Substitutions in a minibinder against the chaperone NapD

The starting design was a 91-residue minibinder that lay against NapD, a chaperone from Rhodocyclales, with one strand and two helices.

Target sequence, possibly a single domain of the protein: MNTTASEAISISSLIVGAQPAKAAAVRASLGTLAGVEVHAVTEDGRMIVTVEAASDDATVQAFETIRRLPGVLSAAMVYHRYESDPDGEV

Starting binder sequence: GNKKKLKVRLNTYLAIVNKETGIELRFESPEGIVSSFEEAKKVVEEAFEDNRDILKKYLDVEDKDLDLAFEAELKKIKKRFEELEKKLKNQ

Predicted starting complex, target first:
């Protein structure tokens, strides 16, 4: 018996820019967010981040949370939603 | 062909917020269907390349920053497609 529900996941990459004095606090805050991973801090103090979420709403919520963190000056997200059907036929 | 294949619908969005300049931009790219990690990689690569100039213009970022973001995303996508391919084989 096959499940009839499609599977969806969103995988996003973000570049987050922060005030220098707040960068450590921003990075710590990012580490507390579900599905969020800091991959690198660049020489210019930007953070390379991925967000993995089960819905578009969760992805948007994560982006809005991140851009509003104290000390965040900028955020850019390239967001991809992957929706799959098992076996292409139902 | 008669073999089962992955079908993954892929939607692309871009969002840019820069509080220092007041820029807020949002774009949605056309949907696509991919059947493998390699096809998904191509779609994601095109999304980064299509938006590279806009990202550099509105965010003070360099090509190396964008390349790191792309590589980080591909790492996650590769693991996802490995999971999907395993599920397809378990029928």
């Amino acid at each position: 018996m096959n499940t009839t529900a499609s599977e969806a996941i969103s995988i996003s990459s973000l570049i987050v820019g922060a005030q220098p004095a707040k960068a450590a606090a921003v990075r710590a805050s990012l580490g507390t967010l579900a599905g969020v991973e800091v991959h690198a801090v660049t020489e210019d103090g930007r953070m390379i981040v991925t967000v993995e979420a089960a819905s578009d709403d969760a992805t948007v919520q994560a982006f809005e949370t991140i851009r509003r963190l104290p000390g965040v000056l900028s955020a850019a997200m390239v967001y991809h939603r992957y929706e799959s059907d098992p076996d292409g036929e139902v | 062909g008669n073999k089962k294949k992955l079908k993954v619908r892929l939607n692309t969005y871009l969002a840019i917020v820069n509080k220092e300049t007041g820029i807020e931009l949002r774009f949605e790219s056309p949907e696509g269907i991919v059947s493998s990690f390699e096809e998904a990689k191509k779609v994601v690569e095109e999304a980064f390349e299509d938006n590279r100039d806009i990202l550099k213009k509105y965010l003070d970022v360099e090509d190396k920053d964008l390349d790191l973001a792309f590589e980080a995303e591909l790492k996650k996508i590769k693991k996802r497609f490995e999971e999907l391919e395993k599920k397809l084989k378990n029928q």

Every structure and every effect on binding described here came from prediction, and none was measured.

The binder's first strand and flanking loops, from K7 to K19, paired backbone to backbone with the target between L73 and D85. The binder's second helix ran across the target's sheet, touching I9, I11, I15 and I48 and forming salt bridges with E7, E37 and R46. Each new design was made from, and compared with, the best one so far, called the template.

The first design combined A15M, Y58E and V61A, and computed binding went up. Binder M15 kept alanine's contacts with target F63 and M77, and its longer side chain may have filled that hydrophobic spot better. In the binder, E58 only grazed target S74, A61 loosened its packing on target R46, and L59 gained target I15 and S74. No substitution could be credited alone, and all three entered the template.

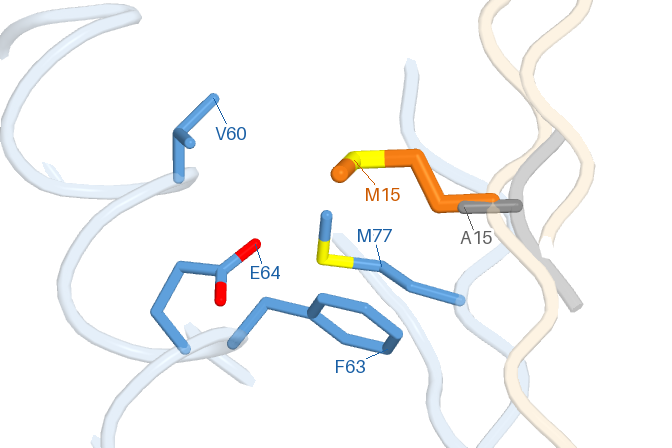
A15M beside target V60, F63, E64 and M77, with the old side chain in gray, the new one in orange and target residues in blue. Here and below, any dashes link polar atoms that lie close in one sampled model; the text counts only contacts that most of the models share.

With N18Q, the modelled interaction got much weaker. Binder N18 had packed on target S74, whereas glutamine found no steady partner. The pose shifted, and binder M15 lost both its packing on target F63 and its backbone hydrogen bond to M77. An extra methylene apparently unsettled this end of the paired strand, and N18 stayed.

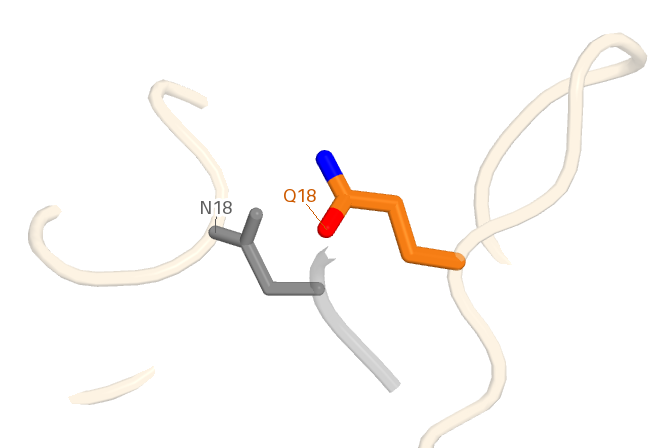
N18Q, with the old binder laid onto the new pose and no target residue near enough to draw.

The same exchange earlier in the strand, N11Q, left computed binding about level. Glutamine kept the backbone pairing with target R81 and added another hydrogen bond to it. That bond may have been too exposed to water to count for much, and the template was unchanged.

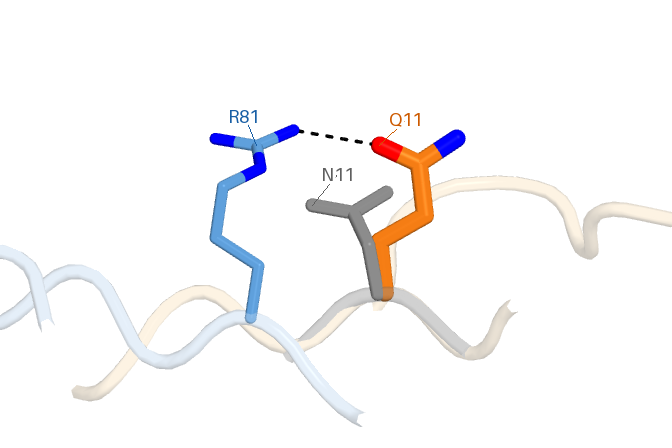
N11Q beside target R81.

A69S, in the second helix, was expected to hurt. Alanine had lightly touched target S13, I15 and I48, while serine hydrogen-bonded to S13 and packed on I15. The new bond may not have repaid the cost of placing a hydroxyl beside hydrophobic side chains, or of serine's lower preference for helices. Alanine was kept.

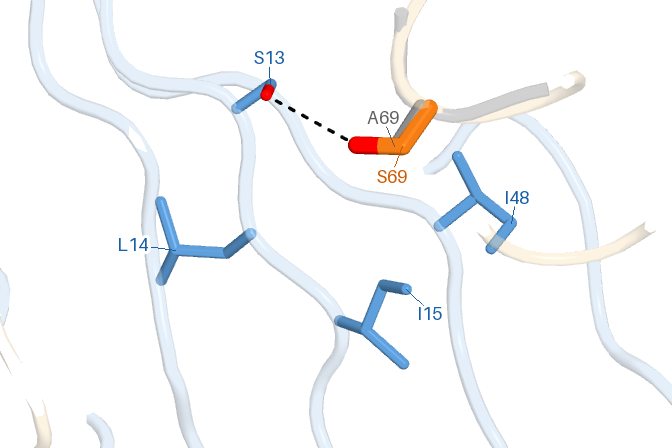
A69S among target S13, L14, I15 and I48.

M15L with V17A was predicted to make little difference. Binder L15 still packed on target F63 and M77 and also reached Y79, while binder A17 retained valine's contacts with target F63 and R67. Both strand pairings survived, suggesting some freedom in nonpolar size here, although opposing effects could have cancelled. Neither was adopted.

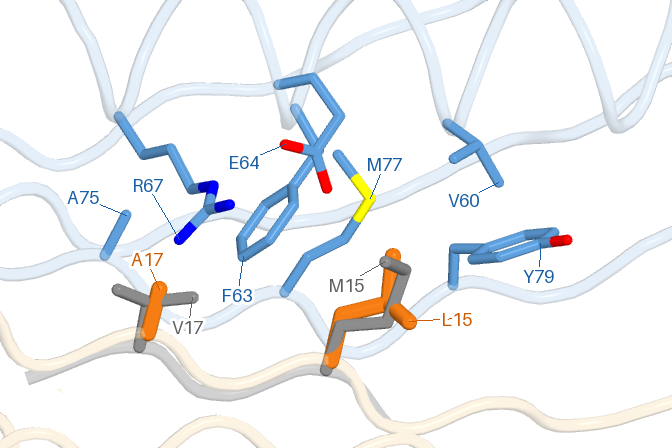
M15L and V17A near target F63, R67, M77 and Y79.

The next design carried L10N, L68I and R80V, and computed binding fell sharply. The complex could not be placed reliably, so new contacts could not be read. In the template, binder L10 had packed on target H80 and Y82, L68 on target I48, and R80 on target I9, with a salt bridge to E7. A polar residue in an aromatic patch, the missing charge or new β-branching in the helix could each have contributed. The design was dropped.

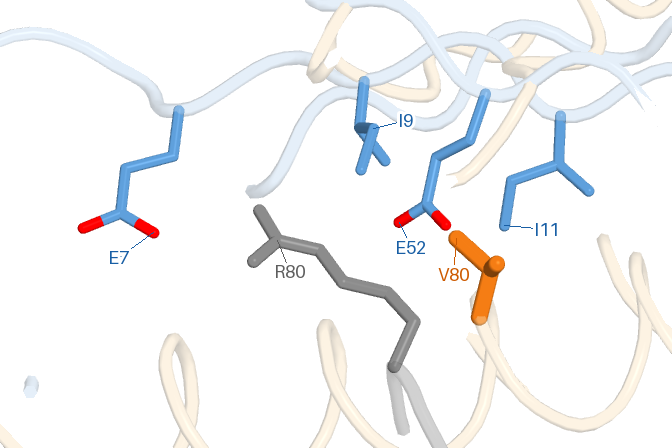
R80V laid onto the earlier design's pose, near target E7, I9, I11 and E52.

L59V left the modelled interaction essentially unchanged. Valine at this first-helix position covered the same target residues as leucine: I15, S74, A75 and A76. A smaller aliphatic side chain seemed sufficient, but leucine remained in the template.

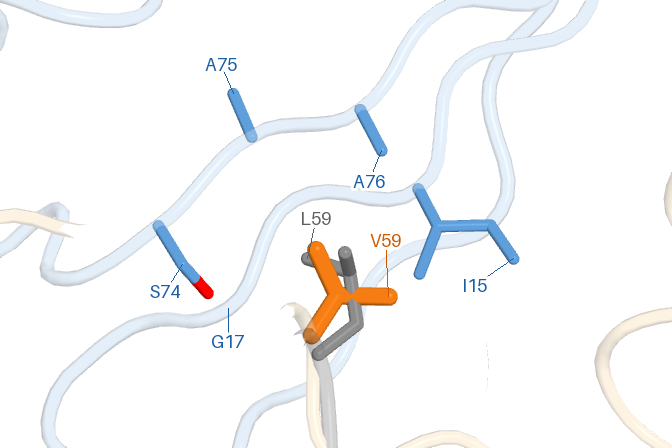
L59V facing target I15, G17, S74, A75 and A76.

D60G, in the loop between the helices, was predicted to strengthen binding. The hydrogen bond to target R46 came from the binder's backbone, so it survived removal of the side chain. Binder F48 gained packing on target S13, D65 on target I48 and E20 on target L73, while binder L66 and E73 lost some packing. Glycine may have let the loop turn more easily and the helices settle. It was carried forward.

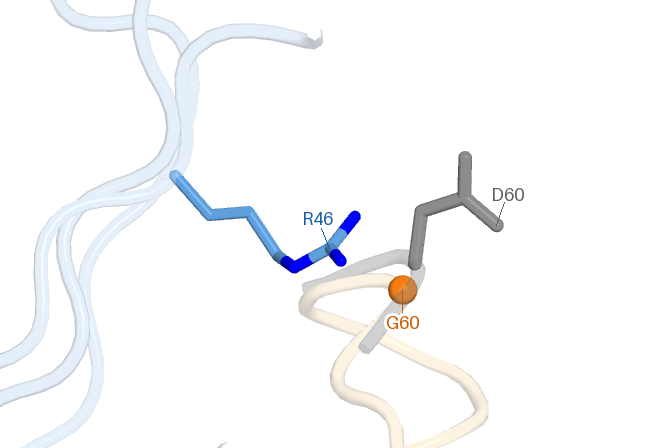
D60G beside target R46.

When G60A was paired with L88N, computed binding went down. Alanine preserved the backbone bond to target R46, and binder N88 lost leucine's faint contact with target D87 and G88. A preference for glycine in the loop would fit both this result and the one with aspartate, but the effect of L88N was not separated. G60 and L88 stayed.

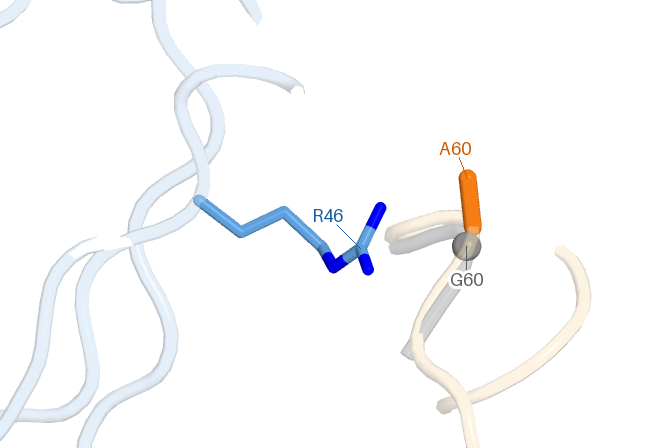
G60A next to target R46.

L10V together with I77V was expected to help. Binder V10 kept its packing on target Y82 but no longer packed on H80, and binder V77 held isoleucine's contacts with target I11 and Y82. Binder L66 regained target I15. Both substitutions trimmed nonpolar side chains around the same tyrosine, perhaps easing crowding, and both joined the template.

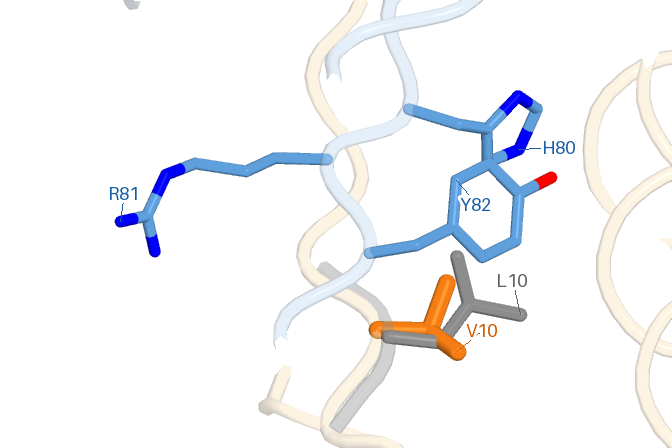
L10V alongside target H80, R81 and Y82.

The modelled interaction got weaker with E24F and L84K. Binder E24 had formed a salt bridge with target R67, and phenylalanine made no lasting contact in its place. Binder K84 exchanged packing on target S84 for a hydrogen bond, while binder R80 switched its salt bridge from target E7 to E52. The lost charge pair at R67 was one plausible cause, and neither substitution was kept.

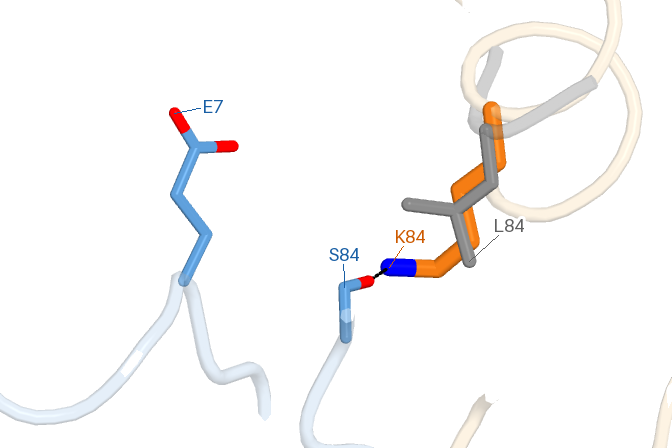
L84K near target E7 and S84.

A design with M15I, E73H and Q91R was predicted to weaken binding. Binder I15 retained methionine's contacts, and binder R91 traded a hydrogen bond to the backbone of target P86 for a salt bridge with D87. Binder H73 still hydrogen-bonded to target S13 and H80, but lacked glutamate's bond to the S13 backbone. That loss was suggestive, though this design alone could not assign the cause. The template stood.

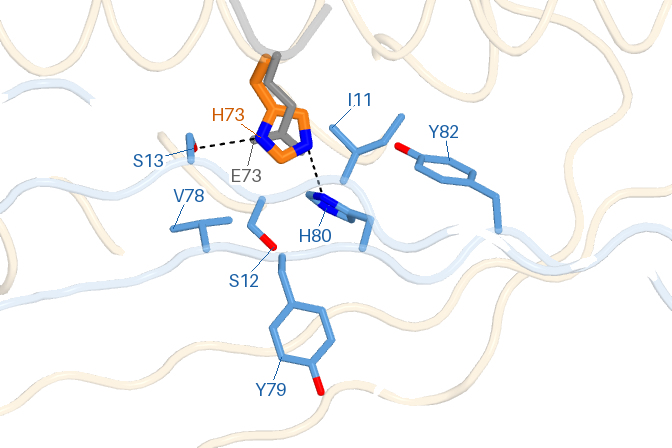
E73H among target I11, S12, S13, H80 and Y82.

Computed binding held roughly steady with Y13T and L59I. Threonine at binder position 13 kept the backbone pairing and packing with target Y79, so the aromatic ring appeared dispensable. Binder I59 stayed on target I15, S74 and A76, losing A75. Neither was carried forward.

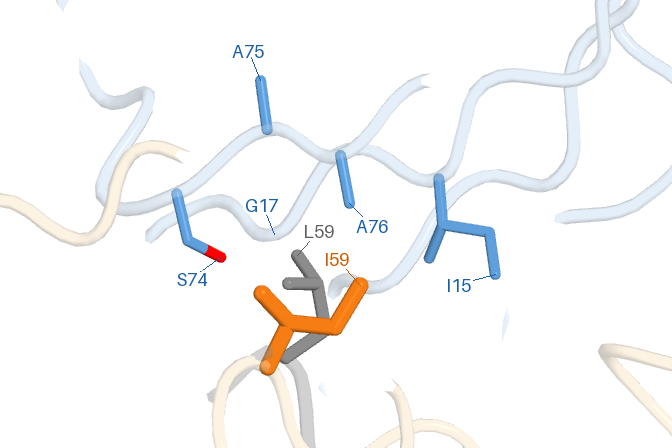
L59I near target I15, G17, S74, A75 and A76.

E58I, K87Q and L88K together were expected to hurt. Binder K87 had formed a salt bridge with target E7, which neutral glutamine only brushed. Binder I58 and K88 had no steady target partners, and binder D65 lost its packing on target I48. Removing a charge pair offered the simplest reading, without excluding the other substitutions. The design was set aside.

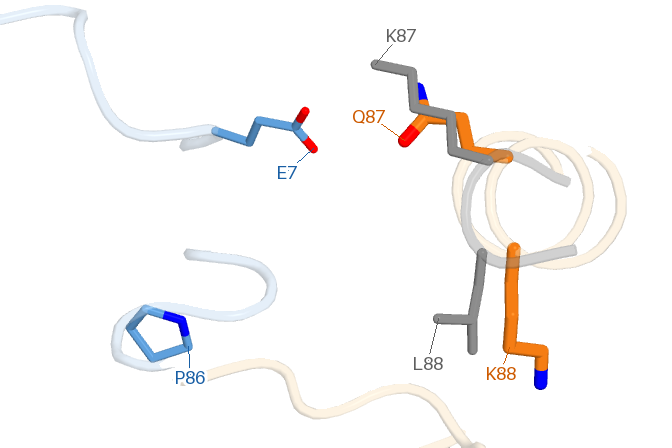
L88K and K87Q near target E7 and P86.

N11Q, E20W and L68V in combination made the modelled interaction much weaker. Binder Q11 again bonded to target R81, and binder V68 still packed on target I48. Binder W20 gave up glutamate's packing on target L73 and hardly reached R67. Nearby, binder N18 lost target S74, and binder K19 lost its hydrogen bonds to the backbone of target R67 and V72. Since N11Q alone had been neutral, a bulky tryptophan disturbing this loop was the leading suspect, though L68V was never tested alone. None was retained.

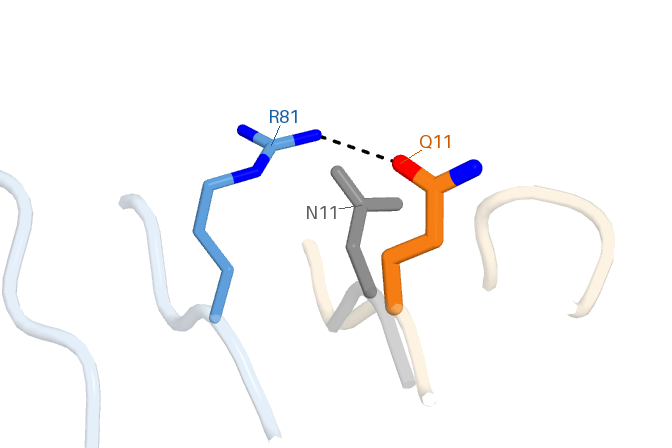
N11Q next to target R81.

E73H on its own lowered computed binding. Histidine again kept hydrogen bonds to target S13 and H80 but lost the one to the S13 backbone, and binder A69 lost its own bond to S13. This substitution was therefore enough to cause a predicted loss, probably because a carboxylate accepts several hydrogen bonds more readily than a rigid imidazole. Glutamate stayed.

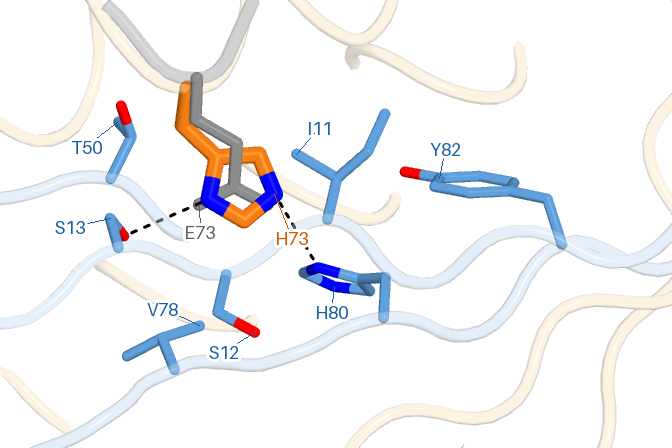
E73H with target I11, S12, S13, T50, V78, H80 and Y82.

V17I, R80T and F81L were predicted to weaken binding greatly. Binder I17 matched valine's contacts. Binder T80 packed on target I9 and I11 but could not form arginine's salt bridge with E7, and binder L81 lost phenylalanine's packing on target Y82. Binder E73 also lost its bond to the target S13 backbone. The second helix seemed to have lost both charged and aromatic support, in unknown shares, and the design was not kept.

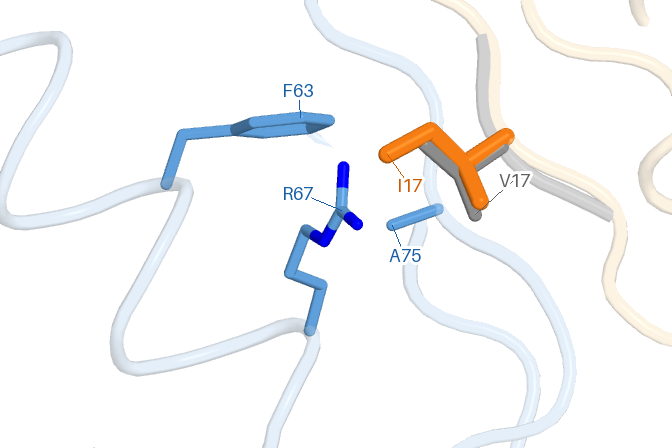
V17I near target F63, R67 and A75.

The best design overall carried L10V, A15M, Y58E, D60G, V61A and I77V. Its computed binding was far stronger than that of the starting design, and its interface was predicted with confidence.

Final binder sequence: GNKKKLKVRVNTYLMIVNKETGIELRFESPEGIVSSFEEAKKVVEEAFEDNRDILKKELGAEDKDLDLAFEAELKKVKKRFEELEKKLKNQ

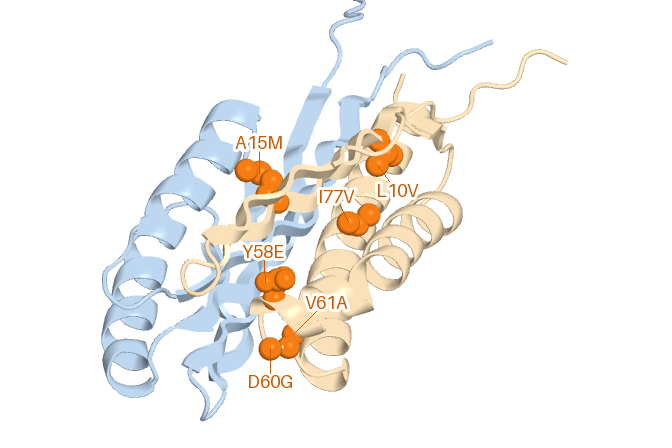
The final complex, with the target in pale blue, the binder in pale orange and side chains that differ from the start as orange spheres.

For this target, the predictions favored a binder strand paired along target L73 to D85, with N18 and the K19–E20 loop undisturbed at its end. Nonpolar side chains suited binder positions 15 and 17 against target F63, and position 59 against target I15 and A76, with some latitude in size. Around target Y82, the favored arrangement was valine at binder positions 10 and 77, alongside F81.

The clearest preferences, from single substitutions, were for binder N18, glycine at 60, alanine at 69 and glutamate at 73 facing target S13 and H80. Combined substitutions also suggested keeping binder E24 opposite target R67, and binder R80 and K87 opposite target E7. The predictions argued against lengthening position 18, a hydroxyl at 69, histidine at 73 and, less certainly, bulk at 20. An added hydrogen bond was not in itself enough to raise computed binding.